Mutating a nanobody against S-adenosylmethionine tRNA ribosyltransferase

The target was S-adenosylmethionine tRNA ribosyltransferase from Micrococcales.

Target sequence: MSDDTQQTPAAPHSKVDDASIAATIIDLLSQRADTSSICPSDAARAVGGDHWRDLMDDTRRVARRLVAEGRVQITQGGEVVDPTEARGPIRIRWARED

Starting nanobody sequence: QVQLVESGGGLVQPGGSLRLSCVASGFTSEDYSKADHGWFRQAPGKEREGLSLIFVGPDIDTSYSDSVKGRFTISRDNAKNTVYLQMNSLKPEDTAVYYCVAFFRRRGRHILYWGQGTQVTVSS

Predicted structure:
Amino acid sequence: MSDDTQQTPAAPHSKVDDASIAATIIDLLSQRADTSSICPSDAARAVGGDHWRDLMDDTRRVARRLVAEGRVQITQGGEVVDPTEARGPIRIRWARED
Amino acid sequence: QVQLVESGGGLVQPGGSLRLSCVASGFTSEDYSKADHGWFRQAPGKEREGLSLIFVGPDIDTSYSDSVKGRFTISRDNAKNTVYLQMNSLKPEDTAVYYCVAFFRRRGRHILYWGQGTQVTVSS
């Protein structure tokens, strides 16, 4: 646990760029079964380490962009939801084609 | 069998340039043109890092991580089933194994293909 404070990315940046977050979501999903999901904090922690809470809004916004591009879906309770209307905890998974 | 093969890596001095290629085989040209593509890298002792993505849709959407934005350029040549990463102004911290990826969507399934990787070493 010691010394993790020296791992702050590009300080004092207020945000991490969308490509880094998007690539991380894709990478994390690729490490799991095709039917698995992650939570936004999984991606935020992988990108931001101990500062992950500061990245949560960006991570959710990037996830919504990936939904709009048809790459992922956002779920609550196992059901696909409209990312603009979702309230509370969400999961991110690969989009399924009909 | 789908395969992705990277090439163009090697040893280069700081400030130099390299062009990585990623040739895909086992795809039809039509299937290849619909796939998303990207580049990742992994330095020794570090987590794998996404660098650049191409999303294919009505418009082609490209993106770059801040660590490489302005220095690296992703591009695609569908006629050759090849994705490139042009790397300029290279720094020692760019030393890593570089991987290309191709991302396909199928009915209810998603398949991410990874290349075997190519070593890039930036050192005096």

All structures and outcomes described here were predicted by a model, and none was measured in an experiment.

The first mutant changed His110 to Val in the nanobody's CDR3 (residues are numbered sequentially along each chain). The histidine had rested against the target's Trp94, which lies in a strand. Predicted binding was reduced, so the starting design remained the current lead. The mutant could not be placed reliably on the target. A short, branched valine probably could not cover the flat face of a tryptophan as a ring could.

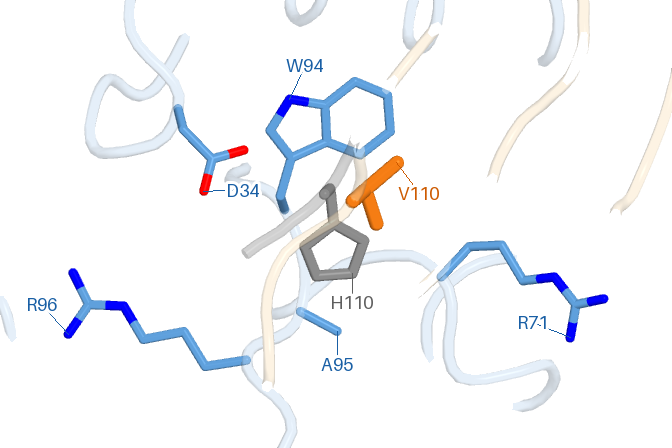
His110 (gray) to Val (orange), with the mutant laid onto the earlier design's pose and target residues Asp34, Arg71, Trp94, Ala95 and Arg96 in blue. Throughout, dashed lines are the polar contacts of just the one model drawn; the text follows the consensus of the predictions, so the two can differ.

Also in CDR3, Phe103 to Glu replaced a ring that lay against the target's Arg71 and Trp94. This mutation was predicted to destabilize the complex severely, and no dependable binding pose emerged. Glutamate might in principle have paired with the arginine, but the result suggested that nonpolar contact at this spot mattered more than a complementary charge.

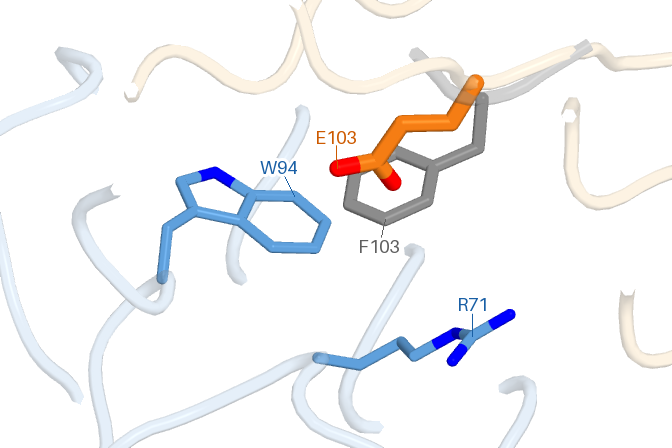
Phe103 to Glu, laid onto the earlier design's pose, with target residues Arg71 and Trp94.

His110 to Asp put a small acid in place of the ring touching the target's Trp94. Predicted affinity fell steeply. The mutant's position on the target was uncertain, but aspartate likely gave up the ring contact while adding a charge that was costly to strip of water beside a tryptophan.

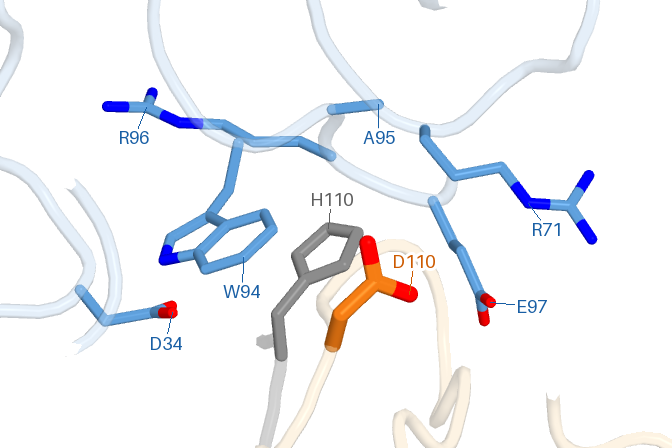
His110 to Asp, laid onto the earlier design's pose, near target residues Asp34, Arg71 and Trp94 through Glu97.

In CDR2, Leu53 sat against Ala22, Ala23 and Ile26 on a target helix. Changing Leu53 to Met was computed to be unfavorable, and it left no trustworthy structure to inspect. Both side chains are hydrophobic, so shape was the likelier cause: the longer, more flexible methionine may have fitted the helix surface less neatly.

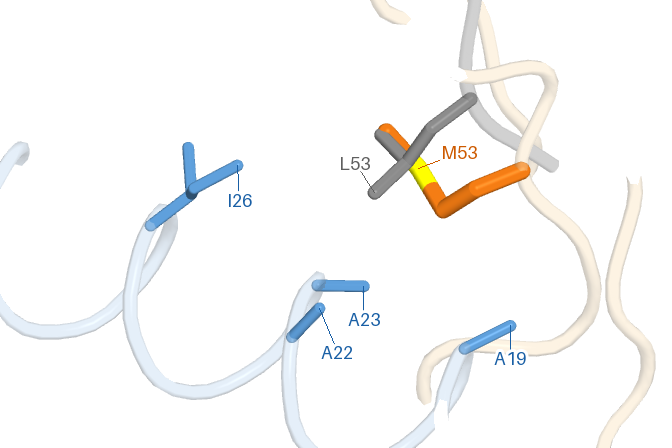
Leu53 to Met beside target residues Ala19, Ala22, Ala23 and Ile26.

Arg106 to Asn altered a CDR3 residue that had no consistent contact with the target. Predicted binding was essentially unchanged, and the mutation was not kept. Asparagine found no lasting partner either, which probably explained why losing a long, charged side chain mattered so little.

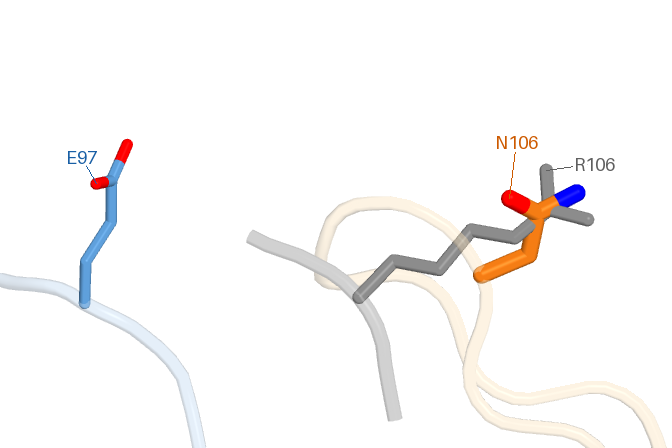
Arg106 to Asn, shown with the target's Glu97.

The next mutant carried Asp61 to Thr in CDR2, where the aspartate had been close to the target's Glu69. Predicted affinity rose, and this mutant became the current lead, so later mutants all carried Thr61. The threonine made no persistent contact of its own. The benefit most likely came from relieving repulsion between neighboring negative charges, a way to improve an interface without adding anything to it.

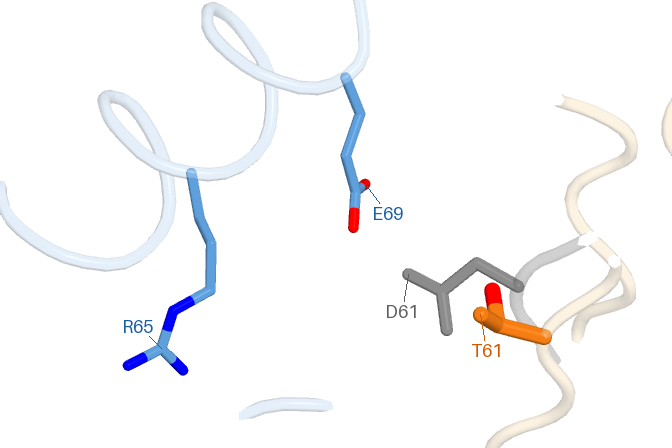
Asp61 to Thr near target residues Arg65 and Glu69.

Gly108 to Ala added a methyl group where CDR3 only grazed the target's Ala95, Arg96 and Glu97. The mutation was predicted to destabilize the complex. Alanine settled against the target's Glu97 and the nanobody's Ser63 picked up contact with target Ala19, but the nanobody's Phe55 lost its packing against target Arg71. The methyl group may have nudged the binder into an arrangement that cost more than the new contacts returned.

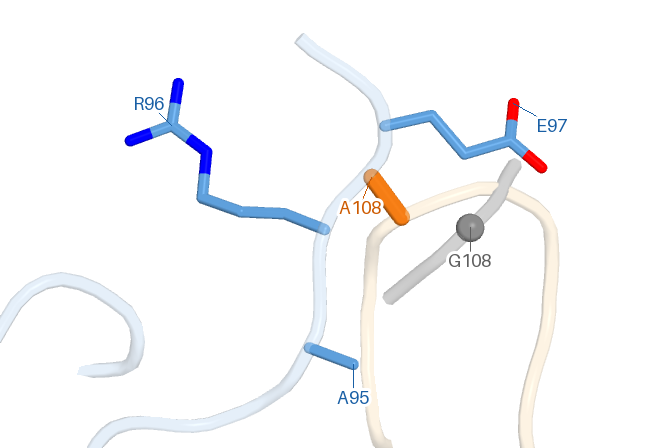
Gly108 to Ala alongside target residues Ala95, Arg96 and Glu97.

In CDR1, Asp36 to Arg reversed the charge of a residue that formed a salt bridge with the target's Arg71. Predicted binding was reduced. The nanobody adopted a different pose, in which Arg36 lay against the target's Asp27 and Gln31 and made a salt bridge with that aspartate. This pairing apparently did not make up for leaving the original arrangement around Arg71.

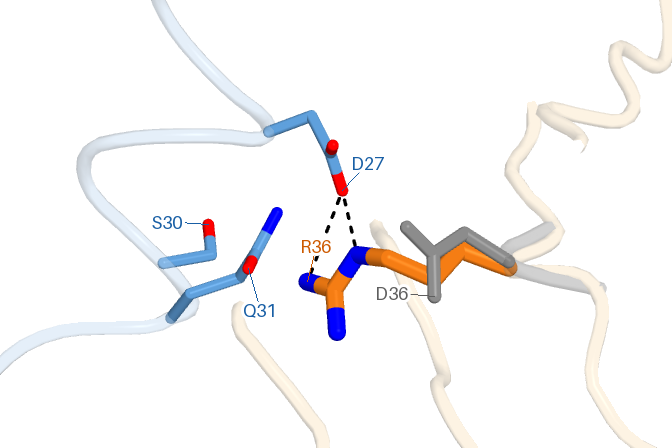
Asp36 to Arg, with the old binder laid onto the new pose, near target residues Asp27, Ser30 and Gln31.

Asp36 to Ser exchanged the same partner of the target's Arg71 for a small, neutral residue. It was computed to be strongly unfavorable, with no well-defined pose. Serine could form neither the original salt bridge nor the alternative that arginine had found, which may be why the milder-looking substitution cost more.

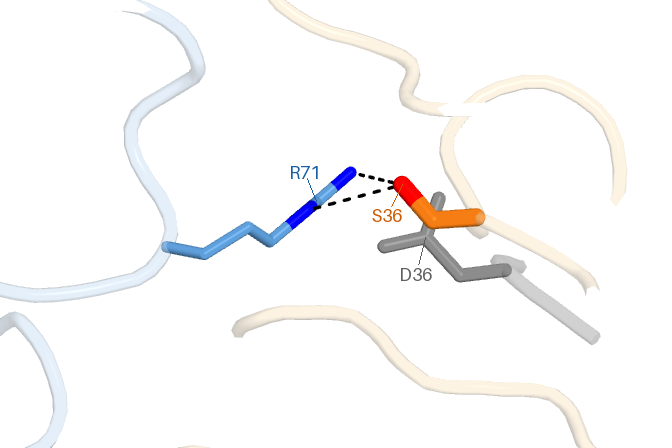
Asp36 to Ser, shown with the target's Arg71.

Val56 to Gln changed a CDR2 residue whose backbone was hydrogen-bonded to the target's Arg71. Predicted affinity fell. The backbone bond survived, but the pose shifted: the nanobody's Arg105 gained a hydrogen bond to the backbone of target Ala95 and contact with target Glu97, while the nanobody's Arg109 lost its salt bridge to target Asp34. That exchange may have been a net loss, suggesting that a side chain can matter even when the residue binds through its backbone.

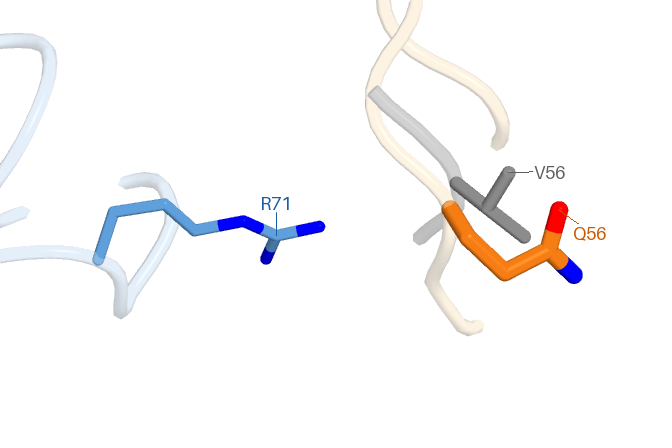
Val56 to Gln next to the target's Arg71.

Gly108 to Asp returned to the glycine that brushed the target's Ala95, Arg96 and Glu97. The change was computed to be unfavorable. Aspartate made only glancing contact with the target's Asp34. Nearby acids may have repelled it, but since neutral alanine had also been a setback, a simpler inference was that the loop relied on glycine's small size or backbone freedom.

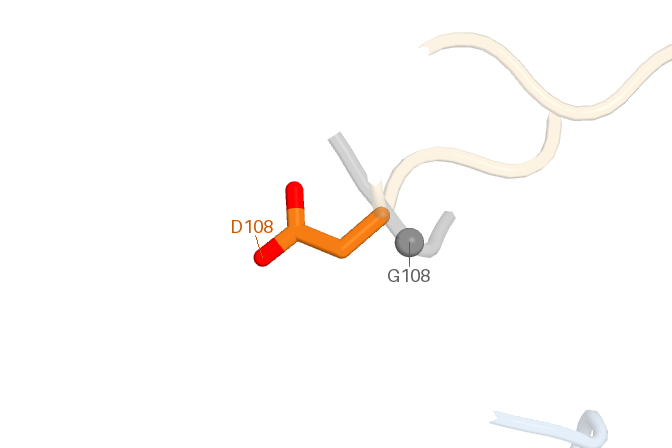
Gly108 to Asp, with the old binder laid onto the new pose and no target residue near enough to draw.

Leu53 to Phe enlarged the CDR2 leucine, which in the current lead touched the target's Ala23. Predicted binding was greatly reduced, and the model did not settle on a pose. A rigid ring was probably too bulky for the space against the helix. Together with the methionine result, this pointed to a site that selects for shape as well as hydrophobicity.

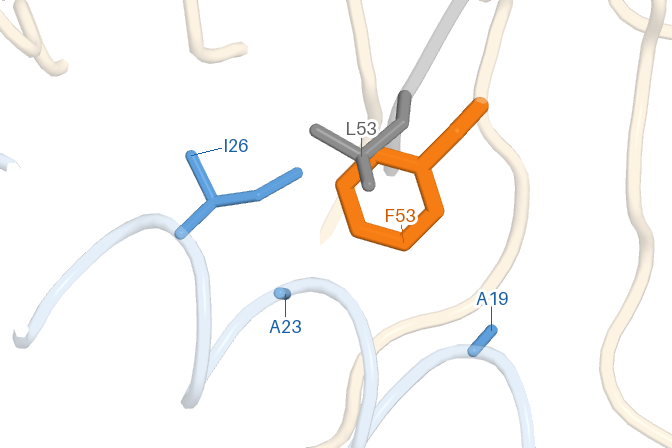
Leu53 to Phe beside target residues Ala19, Ala23 and Ile26.

Phe103 to Leu trimmed the CDR3 side chain that, in the current lead, contacted the target's Ile26 and Trp94. This mutation was predicted to stabilize the complex, and it joined Thr61 in the current lead. Leucine kept the Trp94 contact but no longer reached Ile26, so the contacts alone did not explain the gain. Set beside the glutamate result, it suggested that the position needed a nonpolar side chain, though not necessarily an aromatic one.

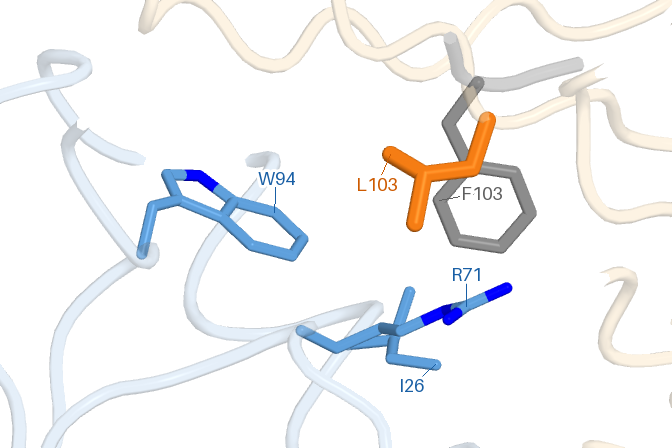
Phe103 to Leu among target residues Ile26, Arg71 and Trp94.

Arg106 to Pro placed a conformationally restricted residue at a CDR3 position that still had no regular partner on the target. Predicted affinity stayed about level, and the current lead kept its arginine. Proline did not engage the target either. With both asparagine and proline tolerated, this side chain seemed to contribute little to the interface.

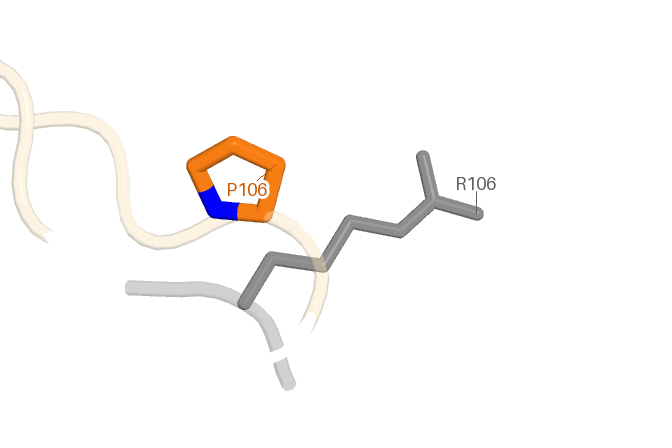
Arg106 to Pro, with no target residue close enough to be shown.

Phe55 in CDR2 lay against the target's Ile26, Leu66, Glu69 and Arg71. With Phe55 to Glu, predicted affinity fell sharply, and the nanobody had no convincing placement. The mutation presumably uncovered the hydrophobic Ile26 and Leu66 and brought a negative charge toward Glu69, outweighing any attraction to Arg71.

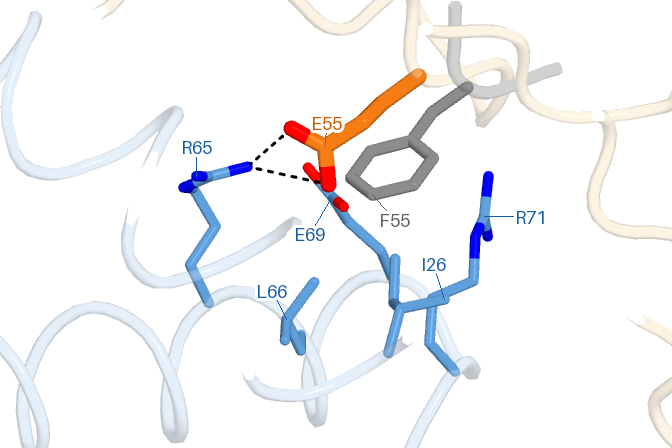
Phe55 to Glu with target residues Ile26, Arg65, Leu66, Glu69 and Arg71.

Phe55 to His offered a different ring to the same target patch of Ile26, Leu66, Glu69 and Arg71. It was computed to be highly unfavorable, and the pose was again unresolved. Histidine is smaller and much more polar than phenylalanine, so the patch appeared to need a broad hydrophobic surface, which a ring alone did not guarantee.

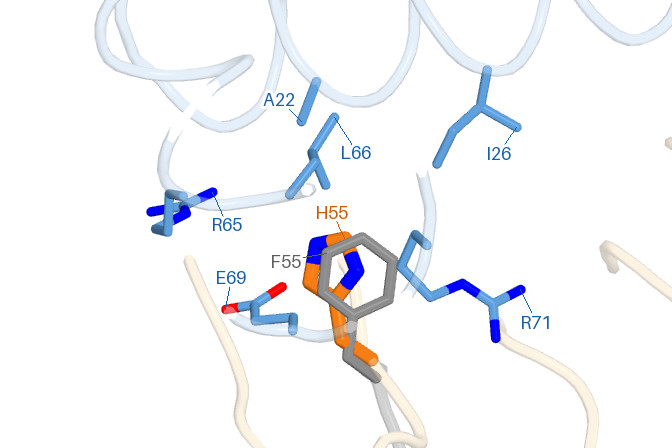
Phe55 to His with target residues Ala22, Ile26, Arg65, Leu66, Glu69 and Arg71.

His110 to Trp put a larger ring system into CDR3. In the current lead, the histidine touched the target's Trp94 and Ala95, hydrogen-bonded to the backbone of that alanine, and used its own backbone to bond with target Asp34. Predicted binding was greatly improved, and the mutant became the current lead. Tryptophan spread across the target's Arg71, Trp94 and Ala95 and formed a hydrogen bond to the backbone of target Gly70. The nanobody's Arg105 also no longer sat close to the like-charged Arg71. A wide aromatic face with a hydrogen bond donor probably suited this site, consistent with the losses predicted for the smaller valine and aspartate.

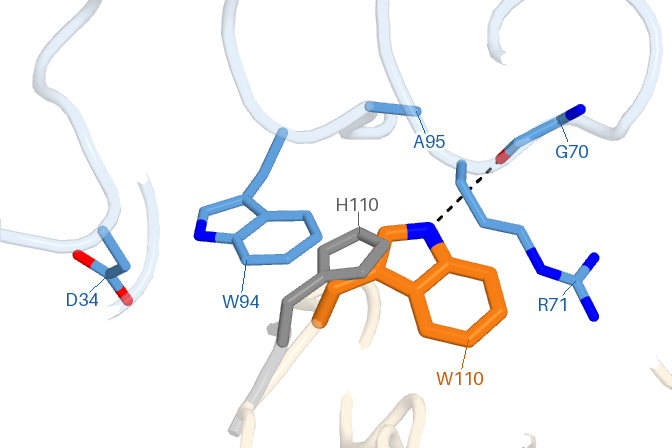
His110 to Trp among target residues Asp34, Gly70, Arg71, Trp94 and Ala95.

The best design of the series combined Asp61 to Thr, Phe103 to Leu and His110 to Trp. Its predicted binding was much improved over the starting nanobody, and its interface was modelled with confidence.

Final nanobody sequence: QVQLVESGGGLVQPGGSLRLSCVASGFTSEDYSKADHGWFRQAPGKEREGLSLIFVGPDITTSYSDSVKGRFTISRDNAKNTVYLQMNSLKPEDTAVYYCVALFRRRGRWILYWGQGTQVTVSS

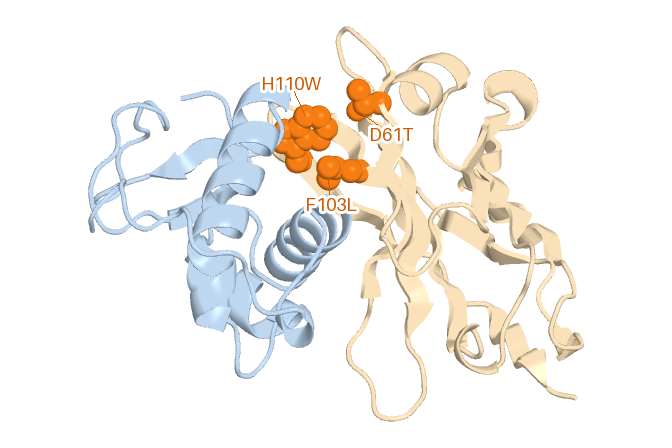
The whole final complex, with the target in pale blue, the nanobody in pale orange and the side chains that differ from the start as orange spheres.

Against this target, the predictions favored well-fitted hydrophobic side chains on the helices and around Trp94. On the helices, that meant nanobody Leu53 against target Ala22 and Ala23, and nanobody Phe55 over target Ile26 and Leu66, extending to Arg71. At the target's Trp94, it meant a medium-sized nonpolar residue at nanobody position 103 and a large aromatic one at 110, with leucine and tryptophan the best of those tried.

Among polar contacts, the predictions favored an acid at nanobody position 36 to pair with the target's Arg71, which also bonded to the backbone of nanobody Val56. In the final model, nanobody Arg48, Arg105 and Arg109 formed salt bridges with target Asp27, Glu97 and Asp34, respectively. Nanobody Phe40, Leu112 and Trp114 added packing along the helix bearing Asp27, and nanobody Asp66 contacted target Asp17, although none of these supporting positions was tested by mutation.

The computed results argued against an acid at nanobody position 61, near the target's Glu69, and against acids at the packing positions 55, 103 and 110. They also disfavored methionine or phenylalanine at 53, histidine at 55, glutamine at 56, valine at 110, and giving up either Asp36 or Gly108. Position 106, which stayed clear of the target, tolerated both substitutions tried but gained nothing from them.